A surface rich in alanine and proline offers little to grip, with few deep recesses and few charges to pair. This was the problem on a bacterial monooxygenase, where a short helix and the loop after it faced a three-helix minibinder of 66 residues. None of these binders was made or assayed, so every structure and outcome here is computed.

Target sequence: MRVLSVRFKSTLALKDLEAPWRDVALEIATVPGLLSKTWIHDGDHFGGIYTFRDQASLDGYAAGPIVAAIMSNPAFSDFRLEQFDVLEALSTITRGIPAATASR

Starting binder: SLEEARREQREAFDEMVRILEEKYGKKLSEERKERIFEPMFNYWVRVASRTLSPREYVRKVFSLFA

Predicted structure:
Amino acid sequence: MRVLSVRFKSTLALKDLEAPWRDVALEIATVPGLLSKTWIHDGDHFGGIYTFRDQASLDGYAAGPIVAAIMSNPAFSDFRLEQFDVLEALSTITRGIPAATASR
Amino acid sequence: SLEEARREQREAFDEMVRILEEKYGKKLSEERKERIFEPMFNYWVRVASRTLSPREYVRKVFSLFA
Repeated sequence: MRVLSVRFKSTLALKDLEAPWRDVALEIATVPGLLSKTWIHDGDHFGGIYTFRDQASLDGYAAGPIVAAIMSNPAFSDFRLEQFDVLEALSTITRGIPAATASR
Repeated sequence: SLEEARREQREAFDEMVRILEEKYGKKLSEERKERIFEPMFNYWVRVASRTLSPREYVRKVFSLFA
């Protein structure tokens, strides 16, 4: 089980991103091996915390069309993409393990 | 050939980037464009080339934030 952290700055405000991001969220929900994504934001910084079933699923997403689209948008900058292993036993105690479903 | 596919995809990529640069009034550096393109082309070769032409894949990528 592997986590991808994505962070970036945006010149577009949340109010201008919500509608297009709803369609992106539907696309992300179909990503193979994605267990969950928490969408995060603070001021002009945005991102997500993704939990994947395995490293291969994370690699497929990170190299895939959705990440390429985000990185190609001139409104976005200061990208930080970081990866982590999940401490599964500890995470289970604190309800940090997503339900293993294809759509969630 | 791979060389022809790479050239076709790069031309499509540069065209779509130019459209976005005009829309947002910001230019992407050549360094940033290369960092995007290289992994994108490698992914297309490995995964998407069976179902999408190089140009079709670029259109898919850029349609996600249209």

Substitutions refer to the binder. Each design was built on, and compared with, the baseline, meaning the best design up to that point.

## Design 1: R32L

The calculation strongly disfavored R32L. From helix 2, R32 had hydrogen-bonded to the backbone of target M71, N73 and F76 and rested against F79. Leucine's side chain cannot donate hydrogen bonds, which probably explains why no reliable binding mode emerged.

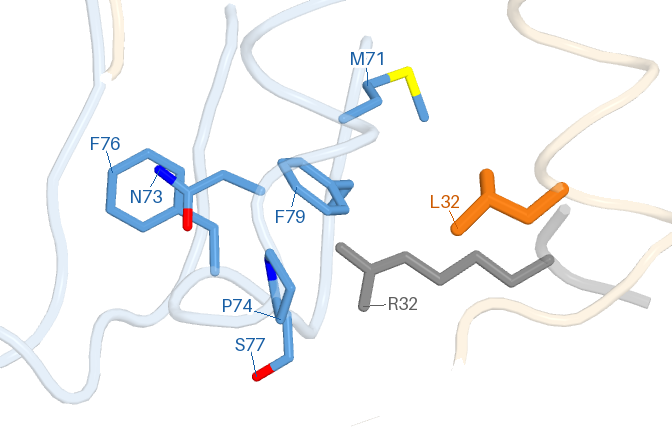
R32L near target M71, N73, F76 and F79, with the old side chain gray, the new one orange and target residues blue. Only one of the repeated predictions is pictured each time, with dashes for its possible hydrogen bonds; the text follows the consensus of the predictions, so the two can differ.

## Design 2: Y24W+K26E+L64M

Y24W+K26E+L64M was heavily disfavored. Y24, in helix 1, had touched target L12, N73, P74 and A75; the loop residue K26 met target P74; and L64, in helix 3, covered target P65, I66 and A69. The new complex was uncertain, and no single substitution could be blamed.

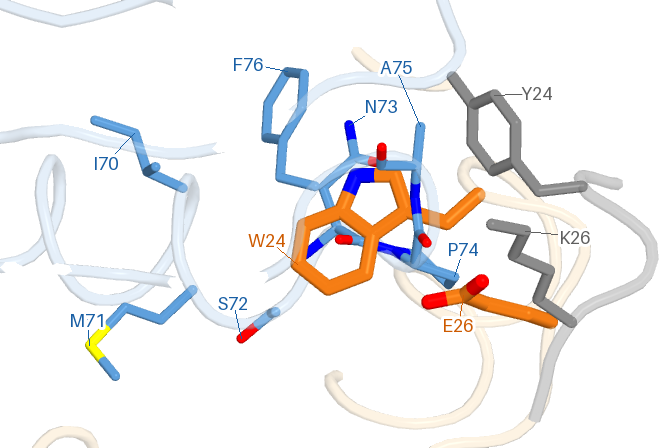
Y24W+K26E laid onto the baseline pose beside target I70 through F76.

## Design 3: R55E

R55E left the prediction essentially unchanged and was not kept. Neither side chain at this helix 3 position made lasting contact with the target, so the reversed charge presumably went unfelt.

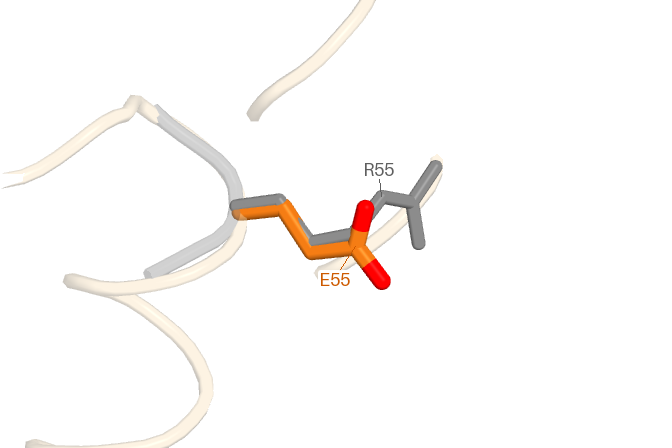
R55E, with no target residue close enough to draw.

## Design 4: K60E

K60E was sharply disfavored. K60, also in helix 3, had only grazed target P65, yet the variant could not be placed reliably. So slight a contact does not explain the loss, although longer-range electrostatics might.

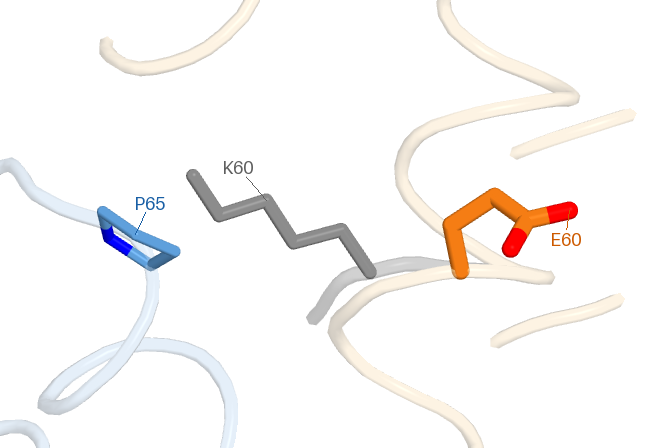
K60E laid onto the baseline pose near target P65.

## Design 5: R32H

R32H was disfavored by the calculation. Histidine kept the hydrogen bond to the backbone of target M71 but lost those to N73 and F76, along with the F79 contact. It apparently lacked the reach and multiple donors of arginine.

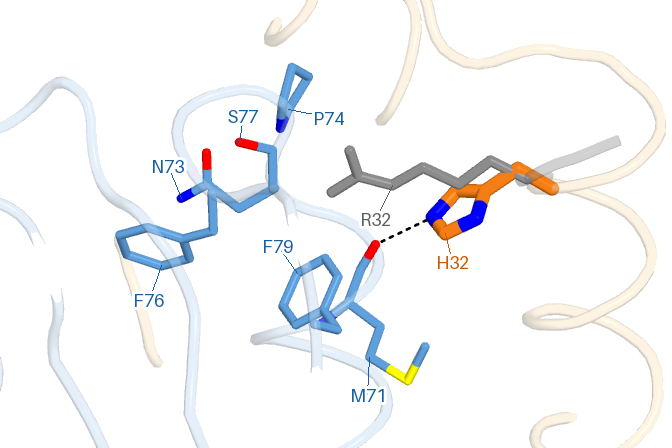
R32H beside target M71, N73, F76 and F79.

## Design 6: E11K+Y24E+R55E

The calculation disfavored E11K+Y24E+R55E, leaving its placement in doubt. E11, in helix 1, had no persistent target contact, and R55E alone had been neutral. Suspicion therefore fell on Y24E, which traded a ring for a charge at a largely nonpolar patch, though it was not tested separately.

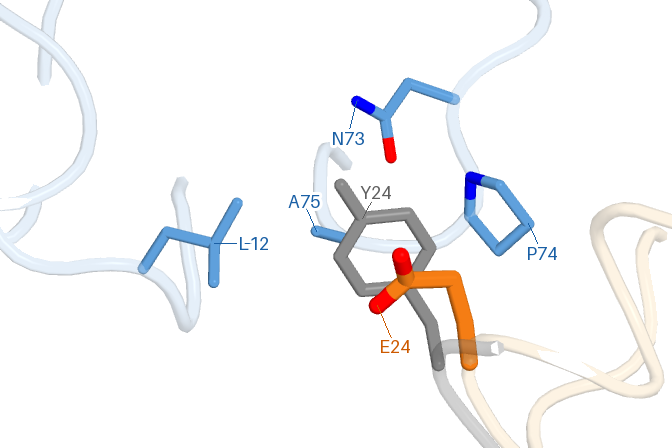
Y24E near target L12, N73, P74 and A75.

## Design 7: F13N

F13N was strongly disfavored, with no dependable complex. F13, in helix 1, had merely brushed target S72. The interface offers little explanation, but the ring may have supported the binder's own core.

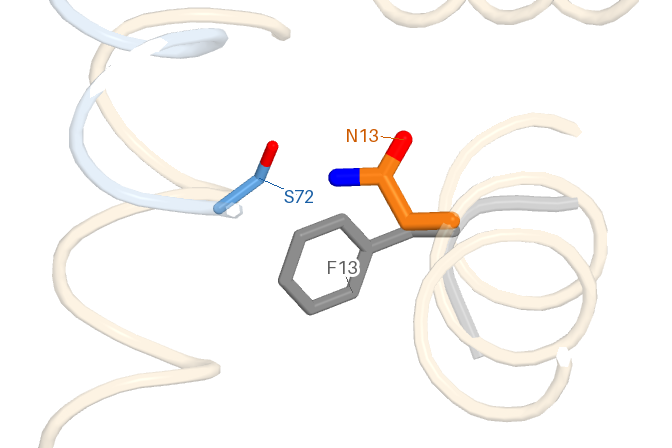
F13N near target S72.

## Design 8: Y57A

Y57A was disfavored, and its position on the target became uncertain. Y57 had lain against target P65 from helix 3. Aromatic rings pair well with proline, and a methyl group probably could not replace that surface.

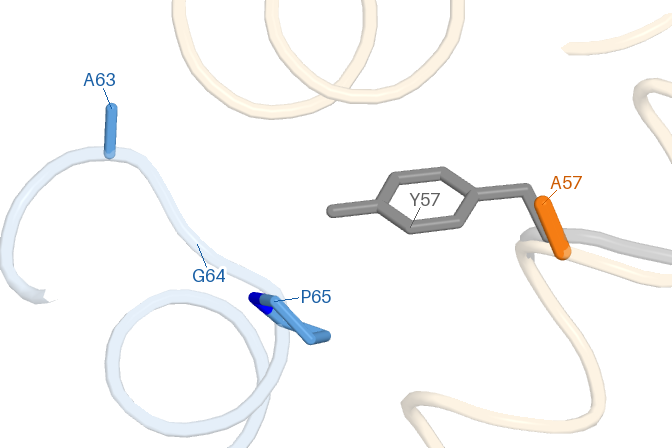
Y57A beside target A63, G64 and P65.

## Design 9: Y24L

The calculation strongly disfavored Y24L and found no convincing arrangement for it. This substitution isolated position 24. Greasiness alone evidently did not suffice; tyrosine's broad, flat side chain seemed better suited to spanning target L12 and N73 through A75.

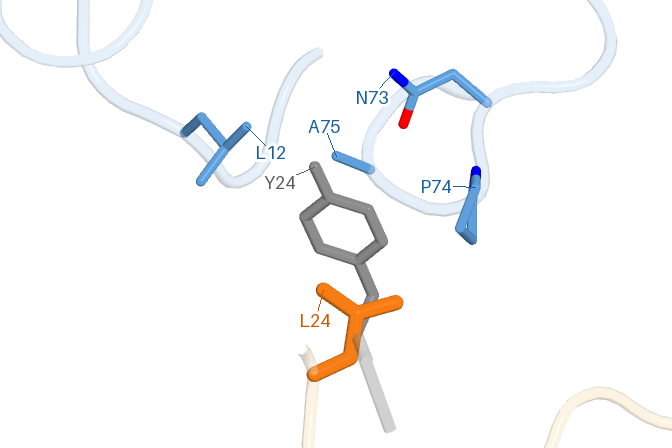
Y24L beside target L12, N73, P74 and A75.

## Design 10: F65V

F65V was strongly favored and became the baseline. Near the binder's C-terminus, F65 had touched target A69 and I70, whereas valine touched A69 and N73. Binder A66 gained target P20, while binder L64 lost target A69. The smaller side chain may have let the tail settle more comfortably.

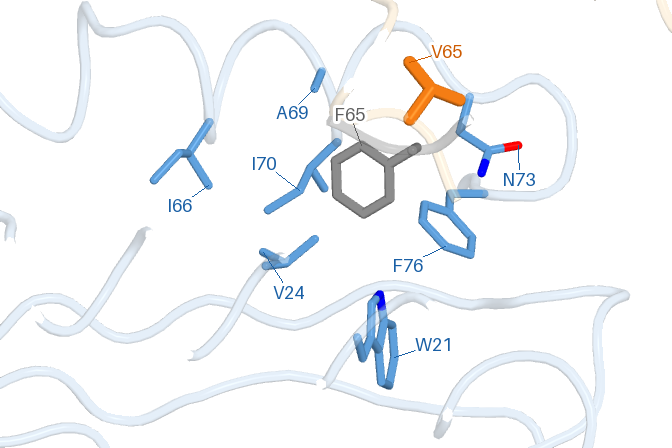
F65V among target residues including A69, I70 and N73.

## Design 11: K26G

K26G was heavily disfavored. Glycine gave up the contact with target P74. Although binder L20 gained target S72, binder Y24, R32 and V65 lost target A75, F79 and N73, respectively, suggesting a disturbance well beyond the substituted loop.

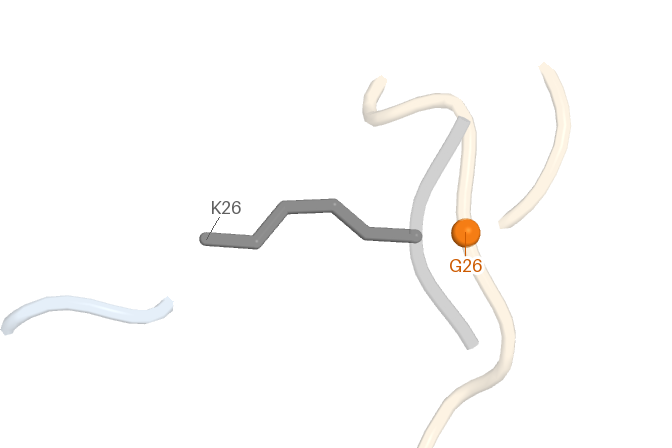
K26G with the old binder laid onto the new pose and no target residue close enough to draw.

## Design 12: Y24F+V61K+F62L

Y24F+V61K+F62L was strongly disfavored and yielded no trustworthy model. Y24 lost its hydroxyl, while in helix 3, F62 had touched target S72 and V61 had nestled against target P65, A68 and A69. Lysine seemed ill suited to that nonpolar patch, but the effects could not be separated.

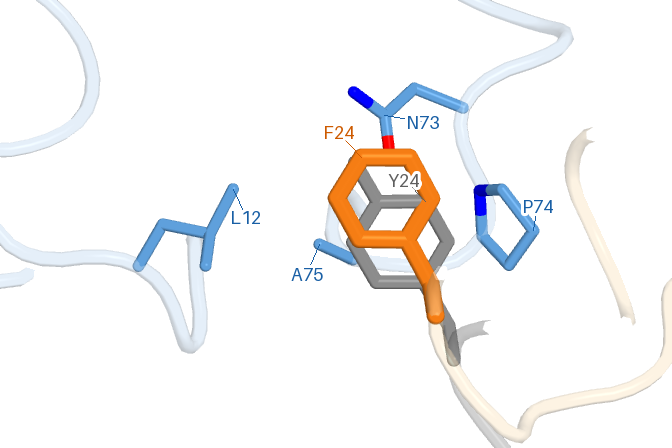
Y24F near target L12, N73, P74 and A75.

## Design 13: Y43I

The calculation sharply disfavored Y43I, and the docking became unreliable. From helix 2, Y43 had covered target A63, G64 and P65. Glycine leaves the backbone exposed, and a flat ring probably fitted there better than branched isoleucine.

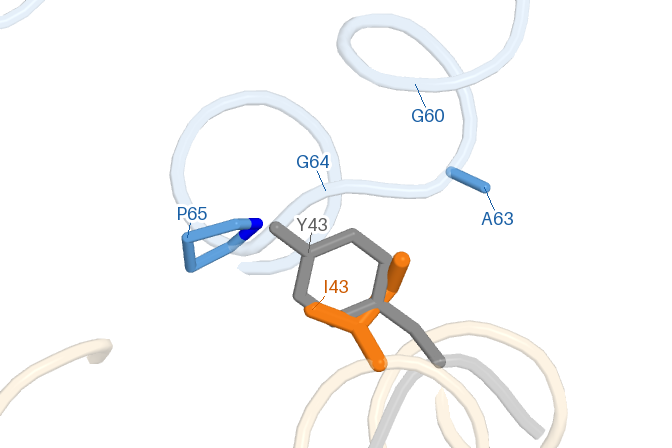
Y43I beside target G60, A63, G64 and P65.

## Design 14: K26G+R35A+P39K

K26G+R35A+P39K was favored, and all three substitutions entered the baseline. In helix 2, P39 had scarcely reached target A63, whereas K39 hydrogen-bonded to the backbone of target A62 and lay along A68 and M71. Position 35 had no steady contact before or after, and G26 only skimmed target P74. Binder L64 gained target E27, and binder Y24 exchanged target A75 for N73.

Because K26G alone had been strongly disfavored, its companions probably compensated. The new contacts, and the removal of a proline from a helix, pointed to P39K without separating it from R35A.

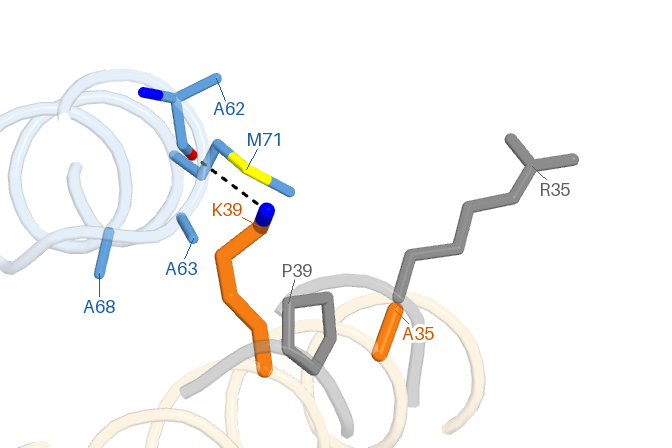
P39K+R35A with target A62, A63, A68 and M71.

## Design 15: E21I+L28Y+V65L

E21I+L28Y+V65L was strongly disfavored. Position 21, in helix 1, still only grazed target P74. In the following loop, Y28 added target S72 to leucine's P74 contact, and L65 also added target S72. These contacts do not explain the loss, though the larger side chains may have caused crowding.

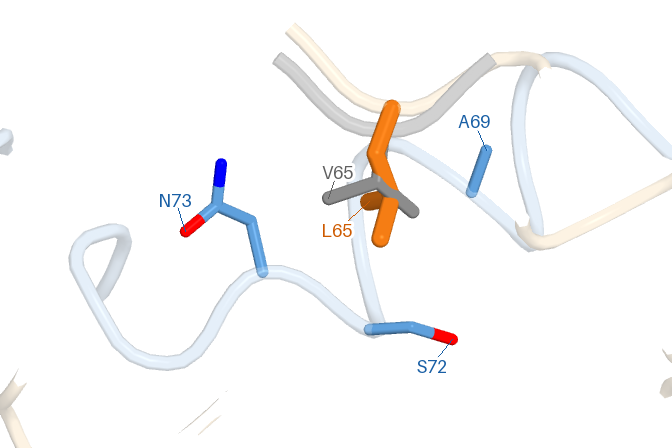
V65L beside target A69, S72 and N73.

## Design 16: L28M

The calculation favored L28M, which was carried forward. Methionine touched target S72 as well as P74, perhaps because its flexible chain could follow the surface. Binder Y24 regained target A75, and binder K60 formed a salt bridge with target E27, while binder I36 and F62 lost target S72. That bridge suggested, in hindsight, that K60E had put like charges near each other.

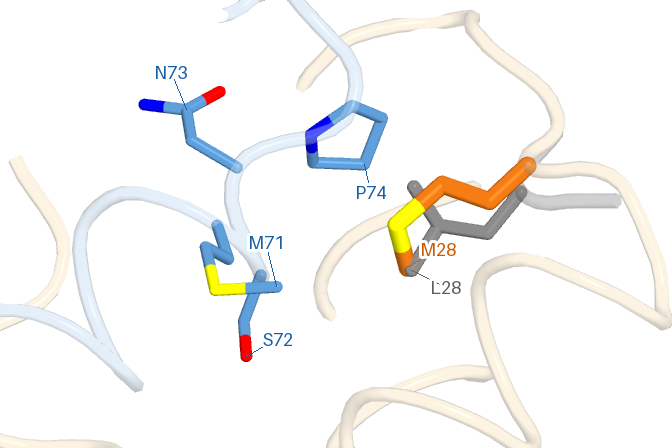
L28M beside target M71, S72, N73 and P74.

## Design 17: L20F+R32H+V61L

L20F+R32H+V61L was heavily disfavored, with no secure placement. It enlarged L20, which met target S72 and P74 from helix 1, and V61, which met target P65, A68 and A69. Losing arginine's hydrogen bonds probably contributed, given the earlier result for R32H alone.

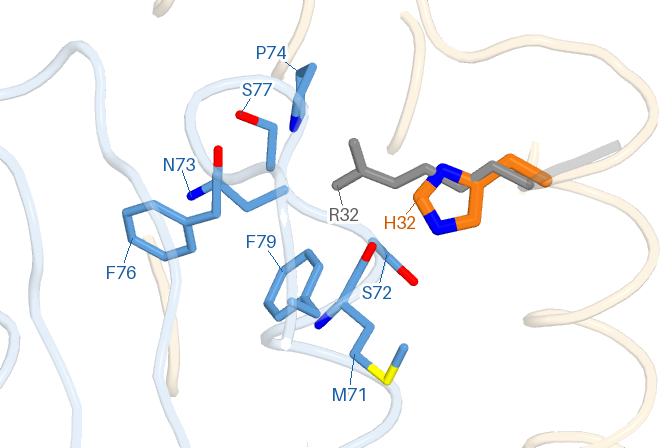
R32H near target M71, N73, F76 and F79.

## Design 18: F62Q+V65F+A66G

The calculation strongly disfavored F62Q+V65F+A66G and produced no credible complex. F62 no longer touched the target steadily, but may have braced the fold. V65F reversed a favored substitution facing target A69 and N73, and A66G removed the methyl group beside target P20. Any of these could have contributed.

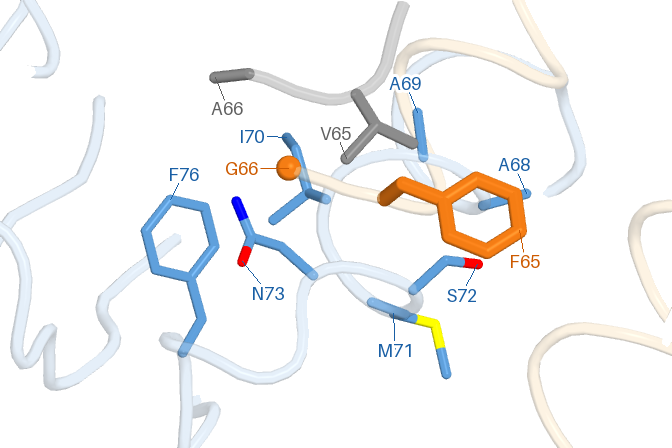
V65F+A66G laid onto the baseline pose near target A68 through N73 and F76.

## What the predictions favored

Design 16 was the best overall. Carrying K26G+L28M+R35A+P39K+F65V, it was strongly favored over the start, and its interface was predicted with confidence.

Final binder: SLEEARREQREAFDEMVRILEEKYGGKMSEERKEAIFEKMFNYWVRVASRTLSPREYVRKVFSLVA

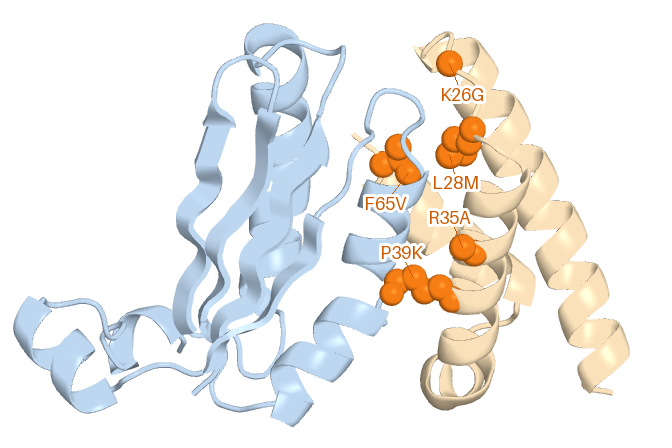
The final complex, with the target pale blue, the binder pale orange and side chains that differ from the start as orange spheres.

The predictions favored long hydrogen-bond donors facing the target's backbone: binder R32 at target M71, N73 and F76 and, less certainly, binder K39 at target A62. They also favored tyrosines against the target's prolines, with binder Y24 at target P74 and binder Y43 and Y57 at target P65. Flexible methionine suited binder position 28, compact valine suited 65, and lysine at 60 paired with target E27. Binder L20, V61 and L64 supplied nonpolar packing, though none was varied alone.

The predictions argued against shortening binder R32, replacing those tyrosines with aliphatic residues, placing an acid at 60, restoring a ring at 65, or introducing K26G by itself. They also cautioned against making binder F13 small and polar, however little of the target it touched.